Side-chain replacements in a nanobody designed against a halobacterial cupin

The target is a cupin domain-containing protein from Halobacteria. The site addressed by the binder, a 124-residue nanobody (VHH), is a largely acidic surface made of several loops and the strands beside them.

Target sequence: MPHQYTITQIRDLDREEAPKSGTAYGDLTAELGCTEIALRIWFLEPGDEITYHRETEQEELYYVIDGPGQMRIEGEAIEVPEDSVVRVPPESARQVFNDSPEGIHTWLIAGAPKDESEAEYIEL

Starting binder sequence: QVKLEESGGGSVQTGGSLRLTCAASGRIPISVIIGWFRQAPGKEREFVSGINSRSGYTGYADSVKGRFTISRDNAKNTVDLQMNSLKPEDTAIYYCAALVRLRRNGRSTREYYWGQGTQVTVSS

Numbering is sequential along each chain and follows no antibody scheme. In the starting model, binder CDR3 meets the target loop running from Glu45 to Glu49, along with target Ser21. Binder CDR2 lies against target Asp99, Ser100 and Glu79, while binder Ile33 in CDR1 rests on target Pro46 and Pro101. All structures and outcomes here are computational predictions, with no experimental confirmation. Each mutant is made from and compared with the running best, which is initially the starting design.

Mutant 1. Between the running best and the R101D/R103E/R107N mutant, the better predicted binder is the running best. Binder Arg101 forms a salt bridge with target Asp48 and hydrogen bonds to the backbone of target Ser21 and Gly47. Binder Arg103 only grazes target Glu49, and binder Arg107 brushes target Glu17, Pro19 and Lys20. The mutant cannot be placed reliably, so its contacts are unknown. Removing three positive charges from CDR3 and adding two negative ones probably sets it against the acidic loop, although no single replacement can be blamed.

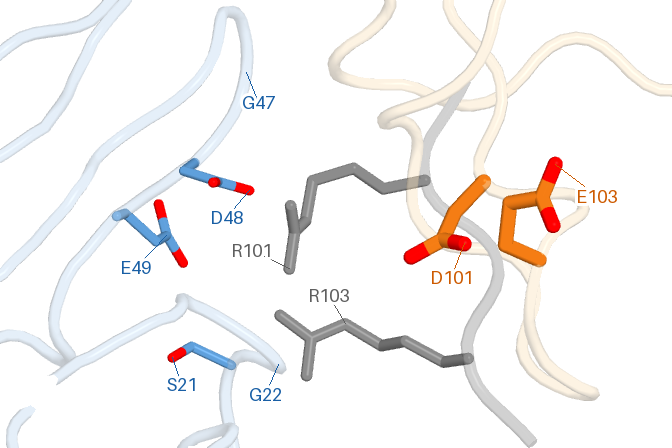
R103E and R101D, with the mutant laid onto the earlier pose, showing old side chains in gray, new ones in orange, and target Ser21, Gly47, Asp48 and Glu49 in blue. Dashes in these pictures mark polar contacts in a single prediction; the text goes by what most predictions agree on, which may be fewer bonds.

Mutant 2. In models of the complex, the G50D/G59T/R101D mutant binds less favorably than the running best, and it is discarded. Binder Gly50 and Gly59 in CDR2 sit just within reach of target Pro101, where added side chains may cause crowding. Binder Asp101 would again bring a carboxylate toward target Asp48 in place of a salt bridge. Both explanations are tentative, since the prediction settles on no dependable arrangement.

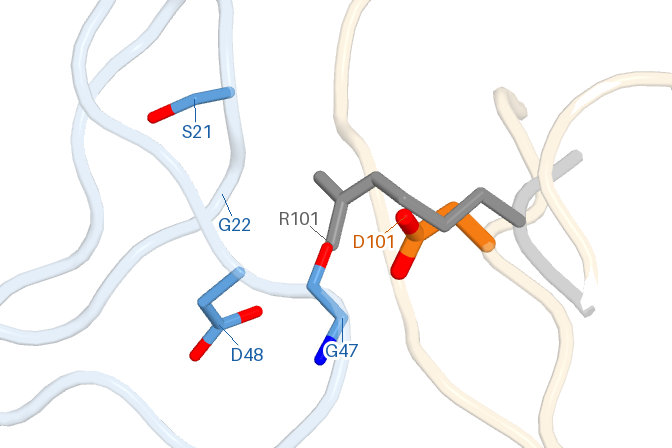
R101D, with the mutant laid onto the earlier pose, beside target Ser21, Gly22, Gly47 and Asp48.

Mutant 3. With I33F, N52D and R101K, the modelled complex seems more loosely bound, and the running best stands. Before the replacements, binder Ile33 fits against target Pro46 and Pro101, binder Asn52 hydrogen bonds to target Asp99, and binder Arg101 pairs with target Asp48. The mutant's placement is uncertain. Phenylalanine may be too bulky for the prolines, and aspartate may be repelled by target Asp99. Lysine keeps the positive charge, and its own effect cannot be separated from the others.

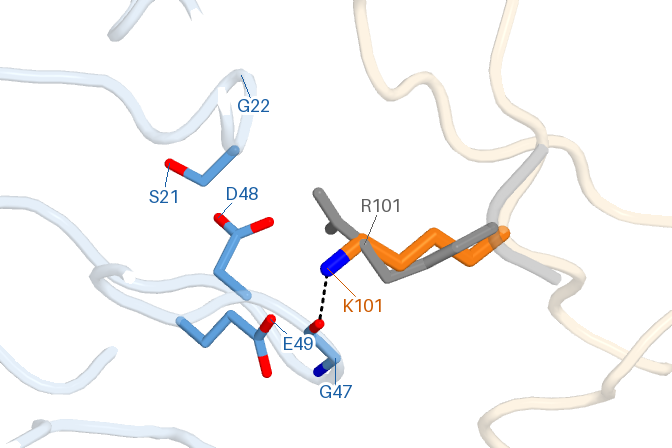
R101K near target Ser21, Gly47, Asp48 and Glu49.

Mutant 4. The combination of I33V, G50D and L99H gives what is predicted to be a worse binder, and it is not kept. Binder Ile33 and Leu99 both make nonpolar contact with target Pro46, and binder Ile33 and Gly50 adjoin target Pro101. No trustworthy model of the new contacts emerges. A shorter side chain, a carboxylate and a polar ring could each cover this proline surface less well.

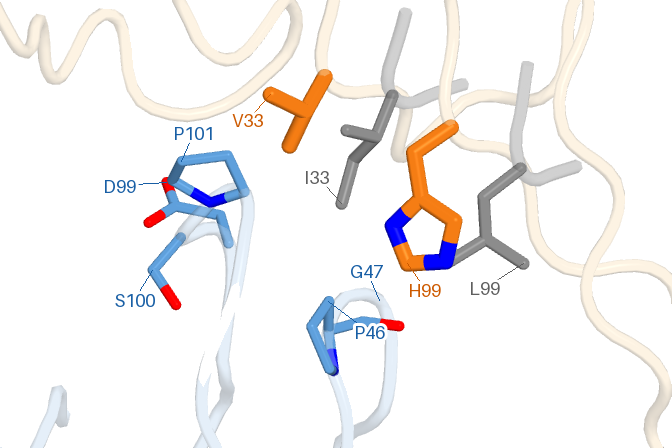
I33V and L99H beside target Pro46, Gly47, Asp99, Ser100 and Pro101.

Mutant 5. Following R110K, the complex shows improved predicted binding, and this mutant becomes the running best. Like the arginine before it, binder Lys110 in CDR3 forms salt bridges with target Glu45 and Asp48 and hydrogen bonds to the backbone of target Pro46. Its packing shifts from target Glu45 to Gly47 and Asp48. The smaller charged group may settle more closely into the loop while preserving the polar interactions.

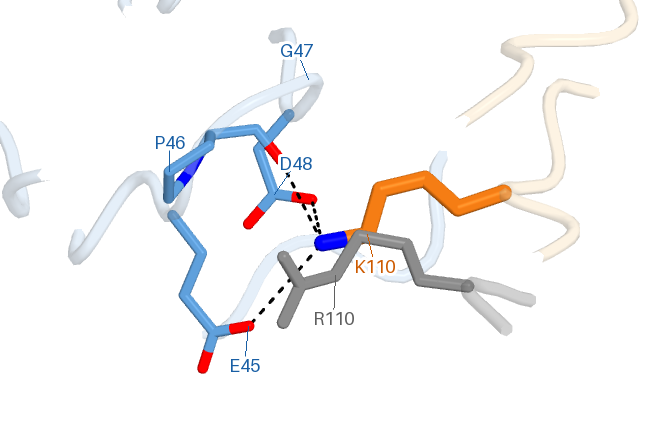
R110K against target Glu45, Pro46, Gly47 and Asp48.

Mutant 6. After S31I, Y57R and R104E, predicted binding of the target improves, and all three replacements are carried forward. In the preceding model, binder Tyr57 in CDR2 leans on target Gln70. Arg57 instead lies along target Asp99 and Ser100 and forms a salt bridge with Asp99, to which binder Ser55 also regains a hydrogen bond. Binder Ile31 and Glu104 make no persistent contact, so Arg57 is the likeliest contributor, though it is not tested alone. The gain comes despite lost salt bridges from binder Arg101 and Arg103 to target Asp48 and Glu49, respectively.

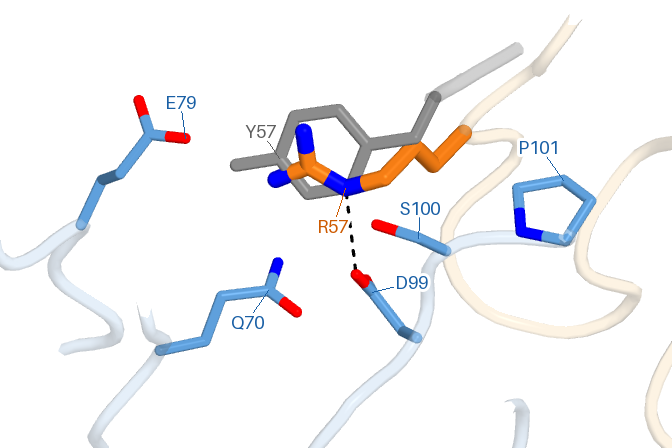
Y57R among target Gln70, Glu79, Asp99, Ser100 and Pro101.

Mutant 7. Of the running best and the S108A mutant, neither is predicted to be the better binder, so serine stays. Binder Ser108 in CDR3 rests against target Ser21, whereas alanine only skims the target loop from Pro19 to Gly22. Binder Lys110 also loses its hydrogen bond to the backbone of target Pro46. The serine hydroxyl appears to contribute little in this design.

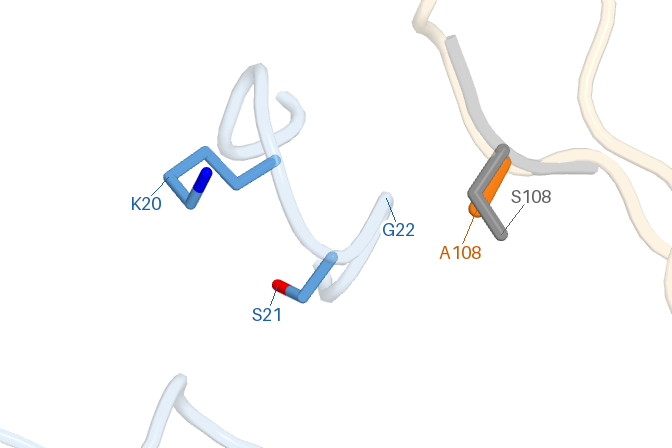
S108A next to target Lys20, Ser21 and Gly22.

Mutant 8. In the computed complex, the T58V mutant binds about as favorably as the running best, which is retained. Threonine and valine at this CDR2 position both make only glancing contact with target Pro101. They are similar in size and branching, and exchanging a hydroxyl for a methyl group probably matters little at the margin of the interface.

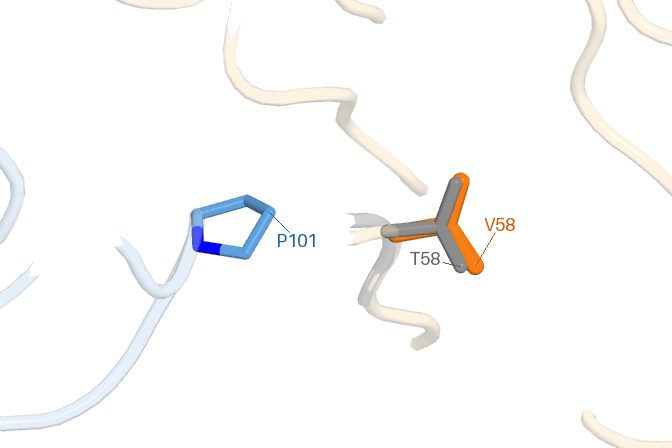
T58V beside target Pro101.

Mutant 9. With N52G, R54E and R101K, the modelled complex seems more tightly bound, and the mutant becomes the running best. Binder Arg54 has no stable partner, but Glu54 forms a salt bridge with target Arg72, touches target Ala77 and hydrogen bonds through its backbone to target Asp99. Binder Gly52 gives up the asparagine's hydrogen bond to the backbone of Asp99, and binder Arg57 loses its salt bridge to that residue. In exchange, binder Val32, Ile33 and the backbone of Ser55 gain contact with it, suggesting that glycine lets CDR1 and CDR2 close around the target aspartate. Binder Lys101 keeps the hydrogen bond to the backbone of target Gly47 and adds contact with target Glu49. The share owed to each replacement is unresolved.

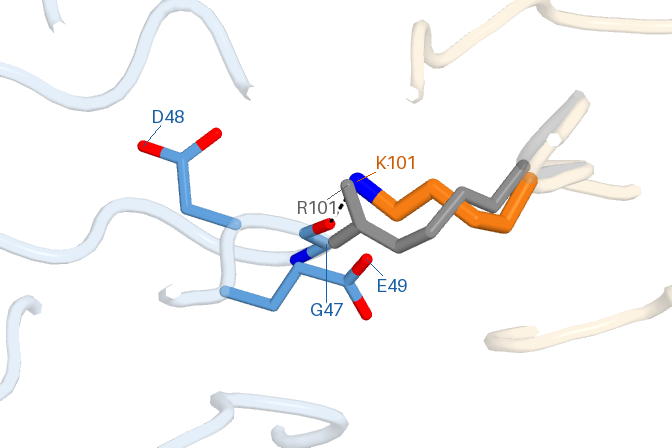
R101K, with the old binder laid onto the new pose, beside target Gly47, Asp48 and Glu49.

Mutant 10. E54W is probably a neutral change in predicted binding, and it is not adopted. Binder Trp54 gives up the salt bridge with target Arg72 but spreads over target Gln70, Ala77, Ile78, Glu79, Phe97 and Asp99, keeping its backbone hydrogen bond to Asp99. Binder Arg57 meanwhile loses a hydrogen bond to the backbone of target Gly69 and its packing against target Ser100. The broader aromatic contact seems roughly to offset these losses.

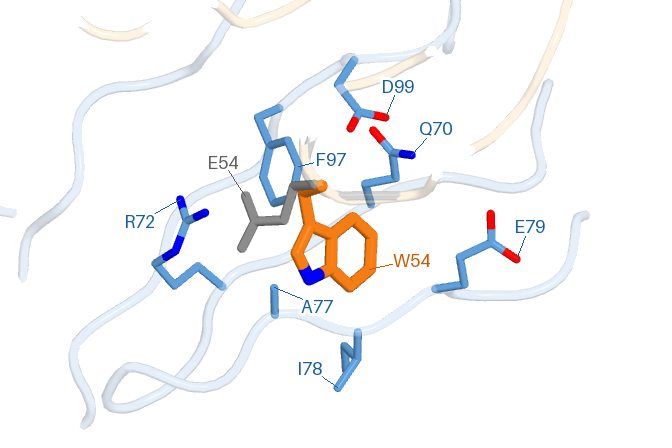
E54W among target Gln70, Arg72, Ala77, Glu79, Phe97 and Asp99.

Mutant 11. Following I33N, G59K and K110G, the complex shows severely impaired predicted binding, and the running best is kept. Binder Ile33 covers target Pro46, Asp99, Ser100 and Pro101, binder Lys110 bridges target Glu45 and Asp48, and binder Gly59 lies near target Pro101 and Glu102. The mutant has no reliable bound orientation. A plausible cause is the simultaneous loss of a nonpolar contact and a charged anchor, although the bulk added at position 59 may also contribute.

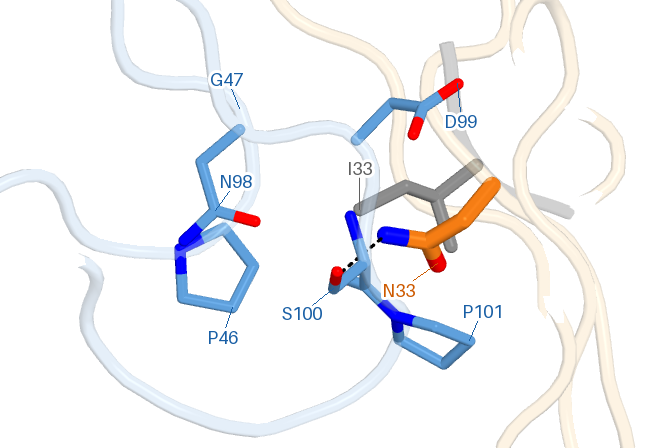
I33N beside target Pro46, Gly47 and the loop from Asn98 to Pro101.

Mutant 12. After S55V, predicted binding of the target deteriorates sharply, and serine is retained. Binder Ser55 hydrogen bonds to target Asp99 through both its side chain and its backbone. Valine makes neither bond and lies against target Gln70 and Glu79 instead. Binder Val32, Glu54 and Arg57 also lose contacts with target Asp99, Ala77 and Gly69, respectively, while binder Leu99 gains one with target Pro46. As the only replacement, S55V accounts for the decline, probably because the small hydroxyl side chain both satisfies the target aspartate and holds CDR2 in position.

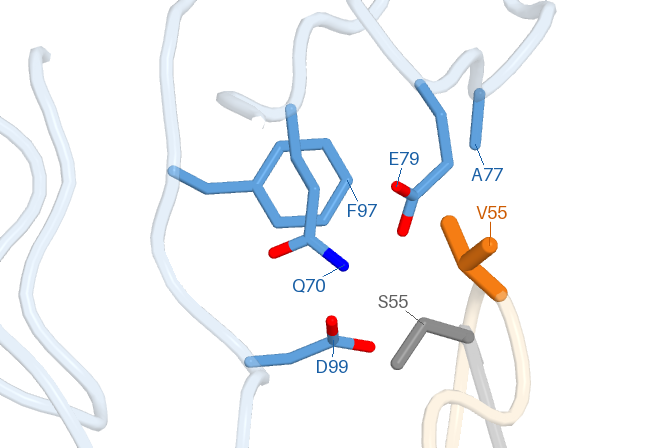
S55V among target Gln70, Ala77, Glu79, Phe97 and Asp99.

Mutant 13. Between the running best and the E54P/G106R/K110H mutant, the better predicted binder is the running best, by a wide margin. Binder Pro54 has neither a carboxylate nor an amide hydrogen, and it loses both the salt bridge with target Arg72 and the backbone hydrogen bond to target Asp99, although binder Ser53 gains a similar bond. Binder His110, probably uncharged, contacts target Gly47 but forms no salt bridge with target Glu45 or Asp48. Binder Arg106 finds no lasting partner where glycine grazes target Lys20 and Thr51, and binder Lys101 and Arg103 release target Glu49. Both CDR2 and CDR3 lose contacts, so the decline cannot be assigned to one replacement.

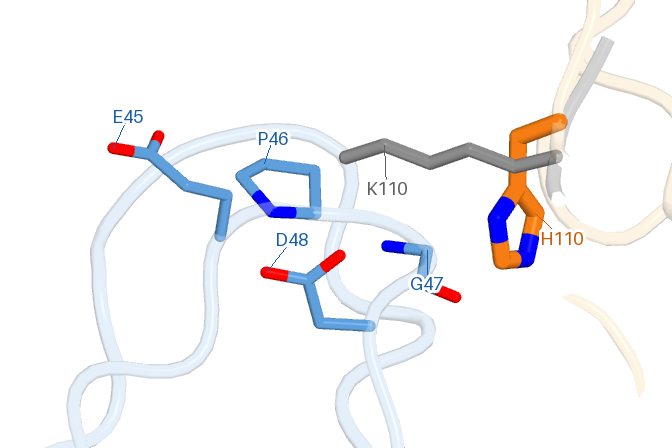
K110H against target Glu45, Pro46, Gly47 and Asp48.

Mutant 14. In models of the complex, the I33Y/K101H/R107Y mutant binds less favorably than the running best, and it is set aside. Binder Tyr33 still meets target Pro46 and Pro101 but lacks the isoleucine's contacts with target Asp99 and Ser100. Binder His101 preserves the lysine's contacts, and binder Tyr107 lies against target Pro19 and Lys20 without the arginine's hydrogen bond to the Pro19 backbone. Binder Lys110 also loses its salt bridge with target Glu45. A poorer fit at position 33 and reduced positive charge in CDR3 are both plausible causes.

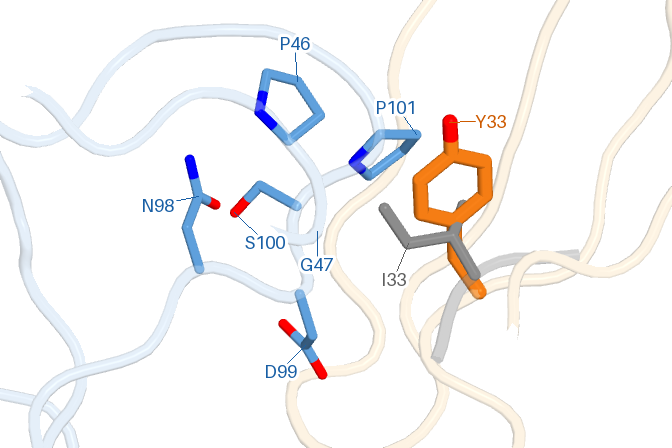
I33Y beside target Pro46, Asp99, Ser100 and Pro101.

Mutant 15. With I34M, K101R and R103I, the modelled complex seems about as tightly bound, and the running best is unchanged. Neither side chain at binder position 34 steadily engages the target. Binder Ile103 loses the salt bridge with target Glu49, but binder Arg101 takes one up and adds a hydrogen bond to the backbone of target Ser21. Binder Ser108 loses its hydrogen bond to the same glutamate. The transfer of the salt bridge may explain the even result.

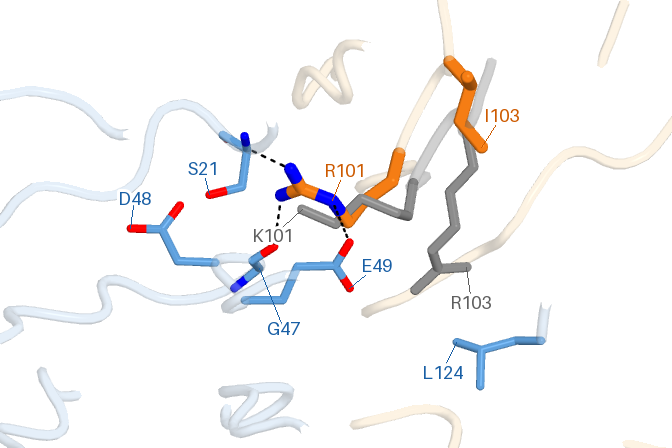
K101R and R103I near target Ser21, Gly47, Asp48, Glu49 and Leu124.

The best design overall is mutant 9, which carries S31I, N52G, R54E, Y57R, R101K and R110K. It is predicted to bind far better than the starting design, and its interface is modelled with confidence.

Final binder sequence: QVKLEESGGGSVQTGGSLRLTCAASGRIPIIVIIGWFRQAPGKEREFVSGIGSESGRTGYADSVKGRFTISRDNAKNTVDLQMNSLKPEDTAIYYCAALVKLRENGRSTKEYYWGQGTQVTVSS

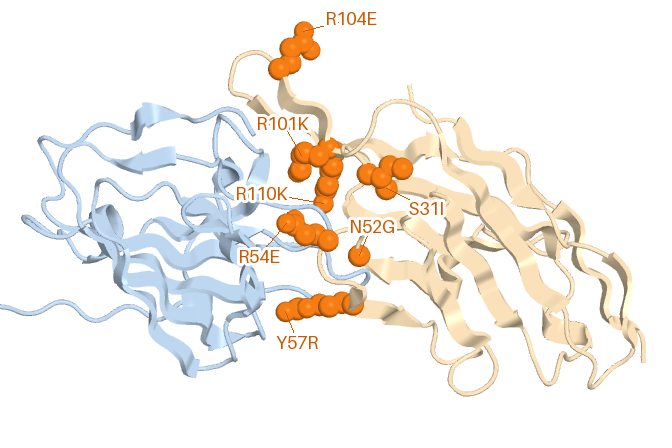
The final complex, with the target in pale blue, the binder in pale orange and the side chains that differ from the start as orange spheres.

The predictions favor a positively charged CDR3 against the target loop from Glu45 to Glu49. Lysine is preferred to arginine at binder position 110, where it bridges target Glu45 and Asp48. Either side chain appears to serve at position 101, and an arginine at 101 or 103 can pair with target Glu49. Between this loop and the one bearing target Asp99, the models favor a medium-sized aliphatic side chain, binder Ile33, on target Pro46 and Pro101, with binder framework Phe47 also covering Pro101.

In CDR2, the clearest preference is for binder Ser55, hydrogen bonded to target Asp99. Binder Gly52, Glu54 and Arg57 accompany the predicted gains without being isolated, and in the final model the latter two pair with target Arg72 and Glu79. Tryptophan at 54, valine at 58 and alanine at 108 are tolerated but bring no benefit. The predictions disfavor valine at 55 and, on the evidence of combined replacements only, acidic residues at 50 or 101, proline at 54, loss of the charge at 110, and smaller, polar or aromatic substitutes for Ile33.